# Reshaping a nanobody against molybdenum cofactor guanylyltransferase

The surface this nanobody covered on molybdenum cofactor guanylyltransferase from Shewanella amazonensis was built from two helical stretches, their neighbouring loops and a short piece of strand. It offered hydrophobic side chains to lean on, backbone groups open to hydrogen bonding, and several acidic residues.

Target sequence: MSLRIDAVILAGGQARRMGGQDKGLVELLGKPMIEHAITRIQPQVKEILINANRNQNLYAQFADCVFGDEDSGFLGPLAGMVTAMGKTQADLLLVVPCDCPCLPTDLVARMAAALEAEAADLAVASDGEYEQPVVMLLKPSLRDSMKAFLAAGERKIDFWYAKHKVAVVSFADQPNAFVNVNTPEQVEQLSKALTQ

Starting nanobody: EVQLVESGGGLVQPGGSLRLSCAASGFTFSLTRMSWVRQAPGKGLEWIGRILVLGRTKYNPSLKSLVTISRDNSKNTLYLQMNSLRAEDTATYYCATGNADEDLGALDYWGQGTTVTVSS

In silico complex, binder last:
């Protein structure tokens, strides 16, 4: 049986090192960062959701479901994930950040296979050296666990997922797939690398 | 100023196919979701479908088998491919922009329309 997989792109962060701009709208090669992320993920999933607390009208050009965090006082990327898990009707939810323009085109396939093979509660990507906590494939049924974690005053994503059975999926064959773009210098360097 | 200009309408025989175009200017087409809407003579407006910036489409279920929406962001052009046309597909066809799907009142800018007549 084929599982339905949706993705949420987390666009809630501030680009403090880029003058406080919306990270999802910072341009790389003349296109907003969110467009690069969606280009990589869209063929791999049924629907794209975008978690954004500002510029929602612009994000709505890319996806039907654009939403802010719940009015629960929660902060950080887990708040966006909790909201997304309540909105998706998929069997599995991929979570990715908006500032990773080079995400693997086989991301979902490899993470879903590992999740099934290990009978895990969630999968987390690794670049071969470090886990990538904001790149994960999880069951929406974990929503109550995540809400309880936030209500207890905790916020660290890796502390949350350590409470569950985790399949860590190595992408060491694609070591630059998870690079974040956080500074004007990184935008310039990546632009040059992509046009070589 | 936003401009949307439809073309490609005309007379076509039942069972035929037709491709409509919508040339866009005055806004950033490559960052704007687009819709097609039609109005048969004496009828209300009927939403056909929409296409997101990166090509994902959604269609009116009653028309899904008859139409295909595509876009070429490098040419600022929206397309509607229609196949197996029938007399009831006779209508004026409009392209439009806005942040709504089926809610036609949320579409902000509309073209002048191009008329398709399906007749033997």
């Amino acid at each position: 049986m084929s599982l339905r997989i949706d993705a949420v792109i987390l666009a809630g962060g501030q680009a403090r090192r880029m003058g406080g701009q919306d990270k999802g709208l910072v341009e790389l090669l003349g296109k907003p960062m969110i467009e690069h992320a969606i280009t990589r993920i869209q063929p791999q999933v049924k629907e794209i959701l975008i978690n954004a607390n500002r510029n929602q009208n612009l994000y709505a050009q890319f996806a039907d479901c654009v939403f802010g965090d719940e009015d629960s006082g929660f902060l950080g990327p887990l708040a966006g994930m909790v909201t997304a898990m309540g909105k998706t009707q998929a069997d599995l939810l991929l979570v990715v950040p908006c500032d990773c323009p080079c995400l693997p085109t086989d991301l979902v396939a490899r993470m879903a296979a590992a999740l099934e093979a290990e009978a895990a509660d969630l999968a987390v990507a690794s670049d071969g050296e470090y886990e990538q906590p904001v790149v994960m494939l999880l069951k929406p049924s974990l929503r109550d666990s995540m809400k309880a974690f936030l209500a207890a005053g905790e916020r660290k994503i890796d502390f949350w997922y350590a409470k569950h059975k985790v399949a860590v999926v190595s992408f060491a064959d694609q070591p630059n797939a998870f690079v974040n773009v956080n500074t004007p210098e990184q935008v310039e360097q990546l632009s040059k690398a992509l046009t070589q | 100023e936003v401009q949307l200009v439809e073309s490609g309408g005309g007379l076509v025989q039942p069972g035929g196919s037709l491709r409509l175009s919508c040339a866009a200017s005055g806004f950033t087409f490559s960052l704007t979701r687009m819709s097609w809407v039609r109005q048969a003579p004496g009828k209300g407006l009927e939403w056909i479908g929409r296409i997101l910036v990166l090509g994902r489409t959604k269609y009116n279920p009653s028309l899904k088998s008859l139409v295909t929406i595509s876009r070429d962001n490098s040419k600022n052009t929206l397309y509607l491919q229609m196949n197996s046309l029938r007399a009831e597909d006779t209508a004026t066809y409009y392209c439009a922009t806005g942040n709504a799907d089926e809610d036609l009142g949320a579409l902000d800018y509309w073209g002048q329309g191009t008329t398709v007549t399906v007749s033997s």

Residues are numbered sequentially along each chain, not by an antibody scheme. All structures and shifts in binding came from computation, with none measured in the laboratory.

At the start, the binder's CDR1 and CDR2 converged on target residues A60, Q61, F62, A63 and D64. CDR1 also reached target P32, while CDR2 extended over the target helix carrying E35, I38 and Q42 to the loop at V45 and K46. From CDR3, N99 met target Q61, and D101 lay near the like charge of target D64.

Each round made one or more substitutions in the template, meaning the best design up to that point.

## Round 1: T32->L

With T32->L in CDR1, computed binding went down. The threonine had only grazed target Q61, and the leucine variant could not be placed reliably on the target. So light a contact did not explain the loss, though a small polar residue may have suited the loop better than a hydrophobic one. The starting design remained the template.

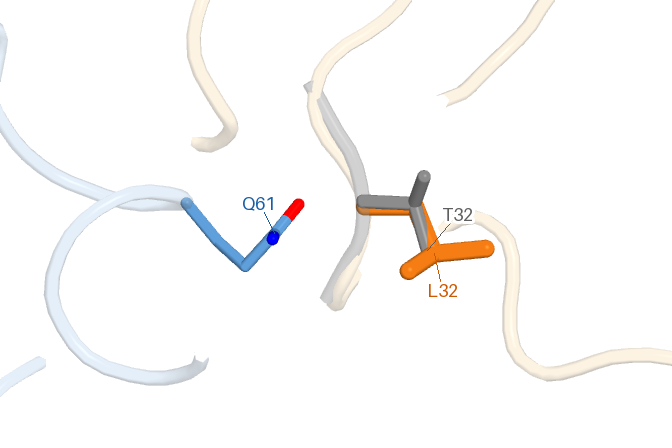
Binder T32->L beside target Q61, with the old side chain in gray, the new one in orange and the target in blue. In every panel, a dashed line is a polar contact in that particular model; only those that persist from model to model count as bonds in the text.

## Round 2: N99->V

The CDR3 substitution N99->V ranked higher and gave a new template. Asparagine had formed a hydrogen bond with target Q61, whereas valine rested against target A60. A surface hydrogen bond competes with water and often earns little, so covering the alanine's methyl group with a nonpolar side chain was plausibly the better trade.

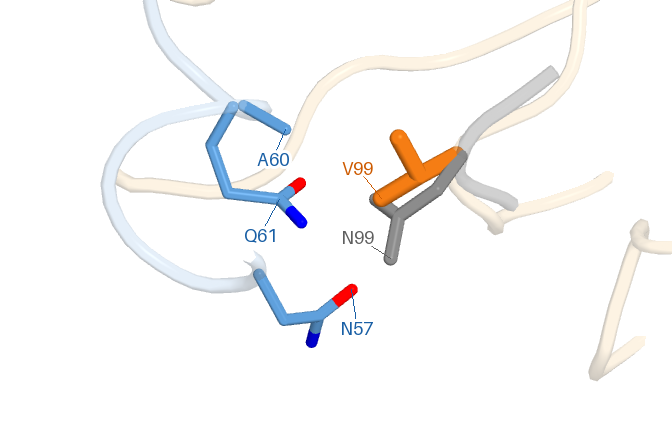
Binder N99->V with target N57, A60 and Q61.

## Round 3: L52->I

Computed binding fell sharply with L52->I in CDR2, and leucine was kept. It had nestled against target F62 and A63, but the isoleucine variant found no dependable binding position. The two side chains share size and hydrophobicity, which pointed to shape as the cause: isoleucine branches nearer the backbone and may not have fitted the same space.

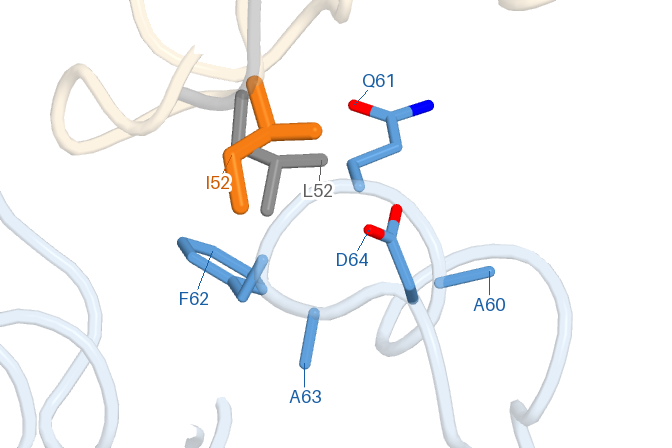
Binder L52->I against the target stretch from A60 to D64.

## Round 4: T32->Y

T32->Y ranked lower than the template and was dropped. Threonine's faint touch on target Q61 gave way to an uncertain complex in which no tyrosine contacts could be assigned. As with leucine, a largely nonpolar side chain may have been a poor match for this spot in CDR1.

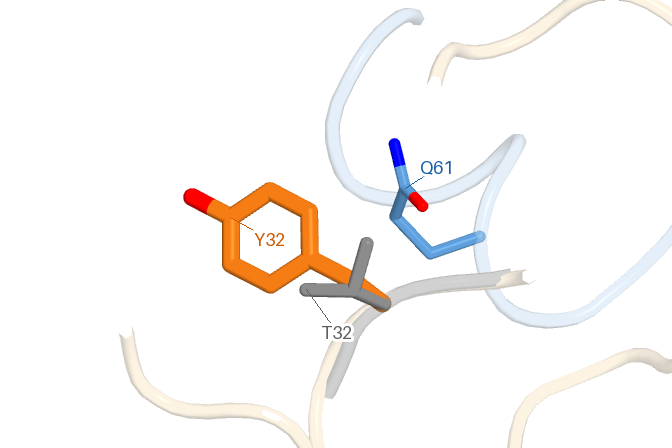
Binder T32->Y near target Q61.

## Round 5: V99->A

Trimming the CDR3 valine with V99->A sent computed binding down, so V99 stayed. Valine had leaned on target A60, and the alanine variant had no well-defined placement. A single methyl group was probably too short to cover the same surface, suggesting that nonpolar character alone was not enough here.

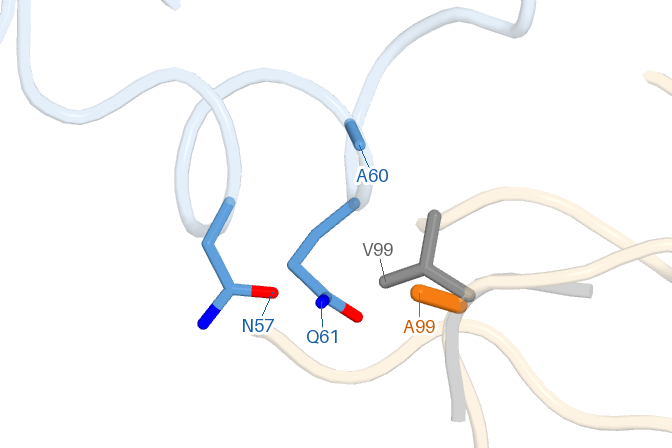
Binder V99->A with target N57, A60 and Q61.

## Round 6: L31->Q

The variant carrying L31->Q in CDR1 ranked lower and was set aside. Leucine had lain against the rings of target P32 and F62, while the glutamine model was too uncertain to interpret. Neither ring offers a good hydrogen-bonding partner, so an amide would probably have shed water there for little return.

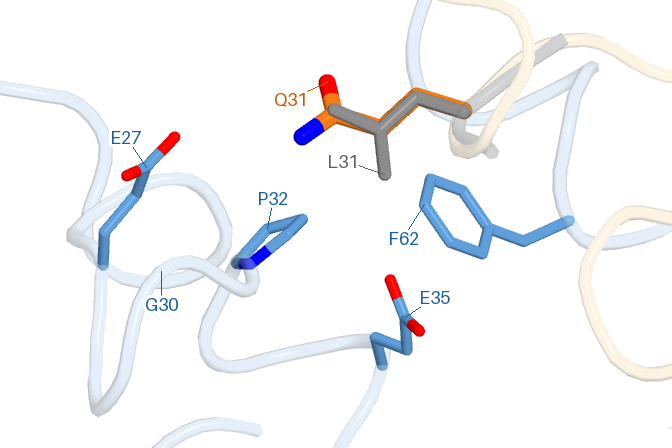
Binder L31->Q among target residues including P32, E35 and F62.

## Round 7: R33->T

R33->T in CDR1 brought a large drop in computed binding, and the template kept its arginine. R33 had formed a salt bridge with target D64 and a hydrogen bond to the backbone of target A60. It also lay along target Q61 and bonded to it through its own backbone. The threonine variant could not be positioned with confidence. Short and uncharged, threonine presumably could neither span these partners nor pair with the acid.

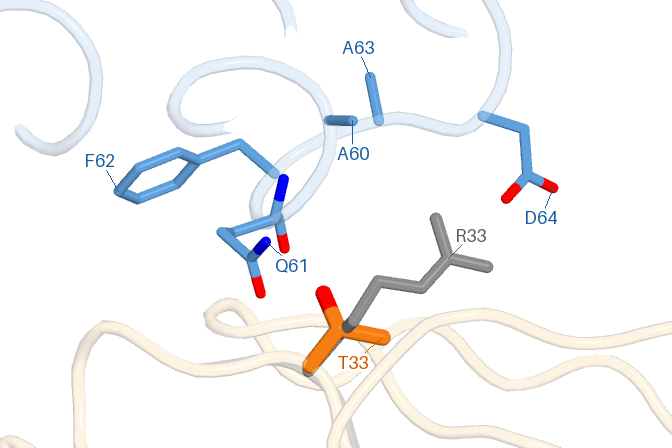
Binder R33->T, with the variant laid onto the earlier design's pose, beside target A60 through D64.

## Round 8: T32->L

Tried again on the template that now carried V99, T32->L ranked far lower and was discarded. Once more, threonine had merely brushed target Q61, and leucine left the complex unresolved. The valine in CDR3 evidently had not made leucine acceptable, although the contacts gave no reason for so large a loss.

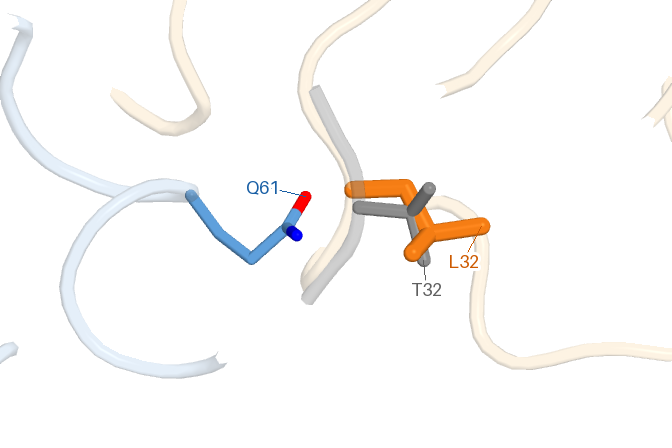
Binder T32->L next to target Q61.

## Round 9: L52->I/V53->A/V99->I

Under L52->I/V53->A/V99->I, computed binding went down steeply, and none of the substitutions was retained. In the template, L52 had pressed on target F62 and A63, and V99 on target A60. V53 in CDR2 had sat against target Q61 and F62, sharing a backbone-to-backbone hydrogen bond with Q61.

No trustworthy arrangement emerged for the variant. L52->I had been very costly alone and could have accounted for this result, so the effects of shrinking position 53 and enlarging position 99 remained unknown.

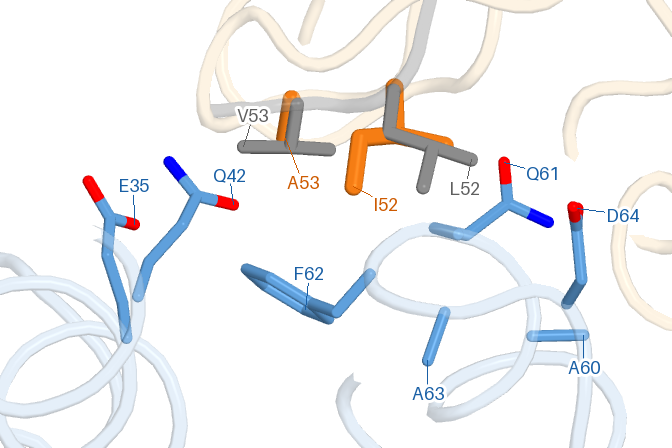
Binder L52->I/V53->A, with the variant overlaid on the earlier design's pose, near target E35, Q42 and A60 through D64.

## Round 10: L54->A

Computed binding went up with L54->A in CDR2, which joined the template. Leucine had contacted target E35 and I38. Alanine gave up E35 but kept both the I38 contact and the hydrogen bond from its backbone to target Q42. One reading was that leucine had crowded a charged group that preferred water, while a methyl group sufficed for the hydrophobic part of the helix.

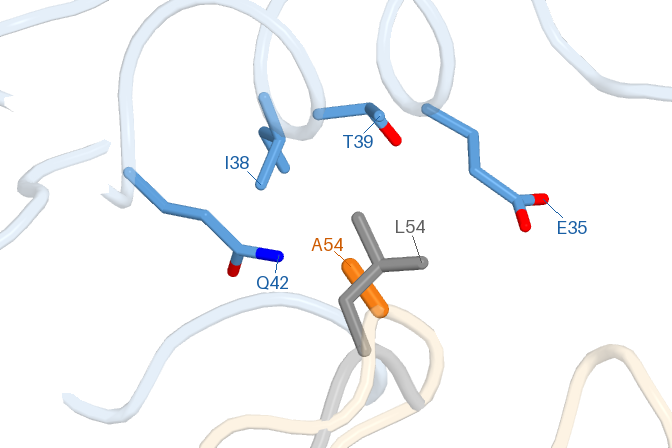
Binder L54->A facing target E35, I38, T39 and Q42.

## Round 11: D103->Y

D103->Y in CDR3 ranked far below the template and was not carried forward. The aspartate had made no persistent contact with the target, and the tyrosine variant's binding position was unclear. Direct contacts could not explain this, though an effect on the shape of CDR3 was possible.

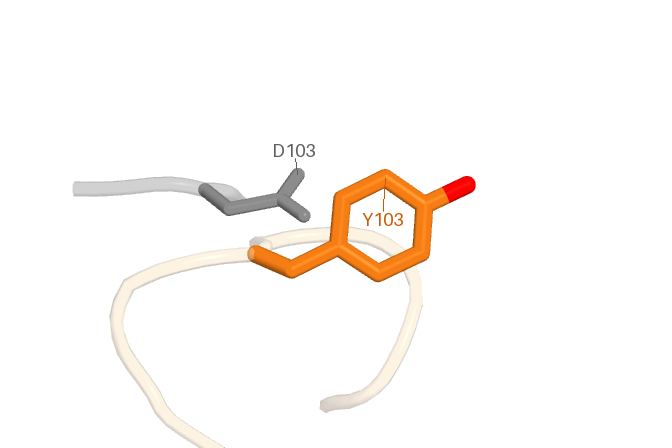
Binder D103->Y, with no target residue close enough to be drawn.

## Round 12: L31->H/L52->H/K58->V

The combination L31->H/L52->H/K58->V ranked much lower, leaving the template unchanged. Beforehand, L31 had rested on target P32, L52 had covered target F62 and A63, and K58 in CDR2 had just reached target D64. The variant yielded no reliable complex. Polar histidines may have suited the hydrophobic patches poorly, and valine removed a positive charge near an acid, but the blame could not be divided among them.

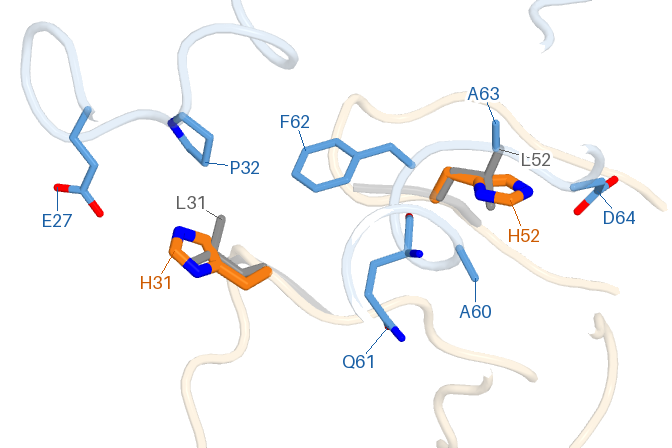
Binder L31->H/L52->H, with the variant superimposed on the earlier design's pose, alongside target E27, P32 and A60 through D64.

## Round 13: T32->K/G105->R/L107->F

Together, T32->K/G105->R/L107->F raised computed binding, and all three entered the template. Lysine skimmed target Q61 just as threonine had, and CDR3 positions 105 and 107 had no lasting target contact before or after. The differences appeared elsewhere: binder K58 gained a salt bridge with target D64, and binder V99 lost its contact with target A60.

The loops may have settled differently, or added positive charge may have complemented the acidic surface, but no single substitution could be credited. The acceptance of lysine in this company suggested that size alone had not been the trouble at position 32.

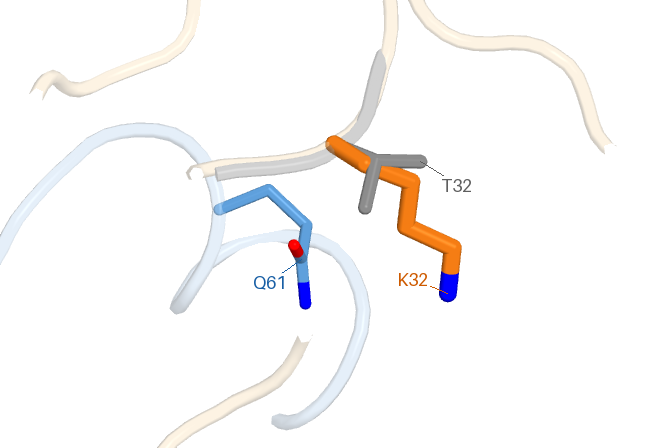
Binder T32->K beside target Q61.

## Round 14: R50->H

R50->H in CDR2 ranked higher and was adopted. Arginine's salt bridge with target D64 became a hydrogen bond from histidine, and binder K58 now also lay snugly against that aspartate. Because binder R33 and K58 already paired with D64, a third positive side chain may have been surplus. The smaller, mostly neutral histidine could have eased crowding and repulsion while preserving a polar link.

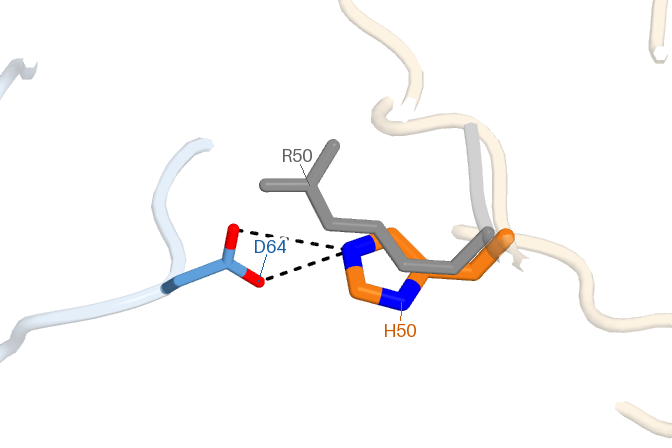
Binder R50->H with target D64.

## Round 15: R56->H

Computed binding stayed about level with R56->H in CDR2, and the template retained arginine. R56 had hydrogen-bonded to the backbones of target Q42, V45 and K46 while lying against Q42. Histidine kept only the packing, and binder A54 also lost its backbone hydrogen bond to Q42. The contacts did not explain why this cost so little; perhaps those bonds had only just repaid the price of immobilizing and dehydrating a flexible arginine.

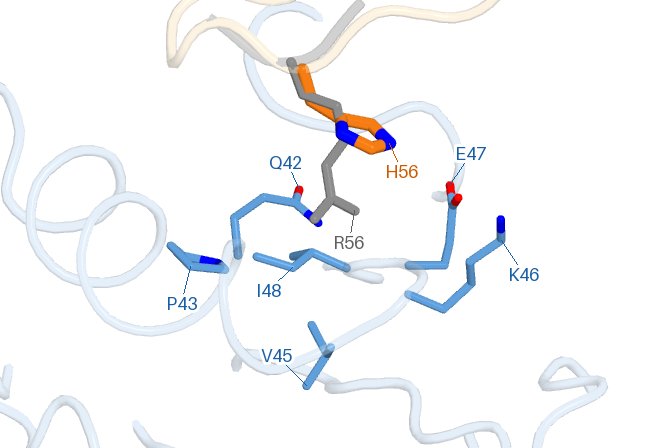
Binder R56->H near target Q42, P43 and V45 through I48.

## The resulting design

The best design, from round 14, carried T32->K/R50->H/L54->A/N99->V/G105->R/L107->F. It ranked far higher than the starting nanobody, and its interface was predicted with confidence.

Final sequence: EVQLVESGGGLVQPGGSLRLSCAASGFTFSLKRMSWVRQAPGKGLEWIGHILVAGRTKYNPSLKSLVTISRDNSKNTLYLQMNSLRAEDTATYYCATGVADEDLRAFDYWGQGTTVTVSS

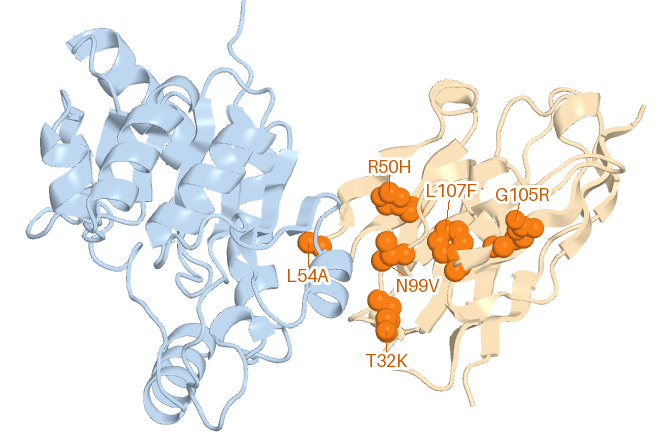
The whole final complex, with the target in pale blue, the binder in pale orange and the side chains that differ from the start as orange spheres.

## What this target wants from a binder

The predictions favored an interface centered on the target stretch from A60 to D64. Binder position 33 called for the reach and charge of arginine, supported by K58, which finally formed salt bridges with both target D64 and E47. Beside them, histidine was preferred to another arginine at position 50.

For hydrophobic contacts, the models favored binder L31 on target P32 and binder L52 on target F62 and A63. Binder V53, never changed alone, lay against target E35, Q61 and F62 and bonded to the Q61 backbone. Facing target I38, alanine did better than leucine at binder position 54, while position 56 accepted arginine or histidine against target Q42. Valine was favored at binder position 99, although its contact did not persist, and K32, R105 and F107 were supported only as a set.

The predictions argued against threonine at binder position 33, glutamine at 31, and even the conservative isoleucine at 52. They also disfavored alanine in place of V99, leucine or tyrosine at 32, and tyrosine at 103, the last two positions showing that a residue with little or no target contact was not necessarily free to change.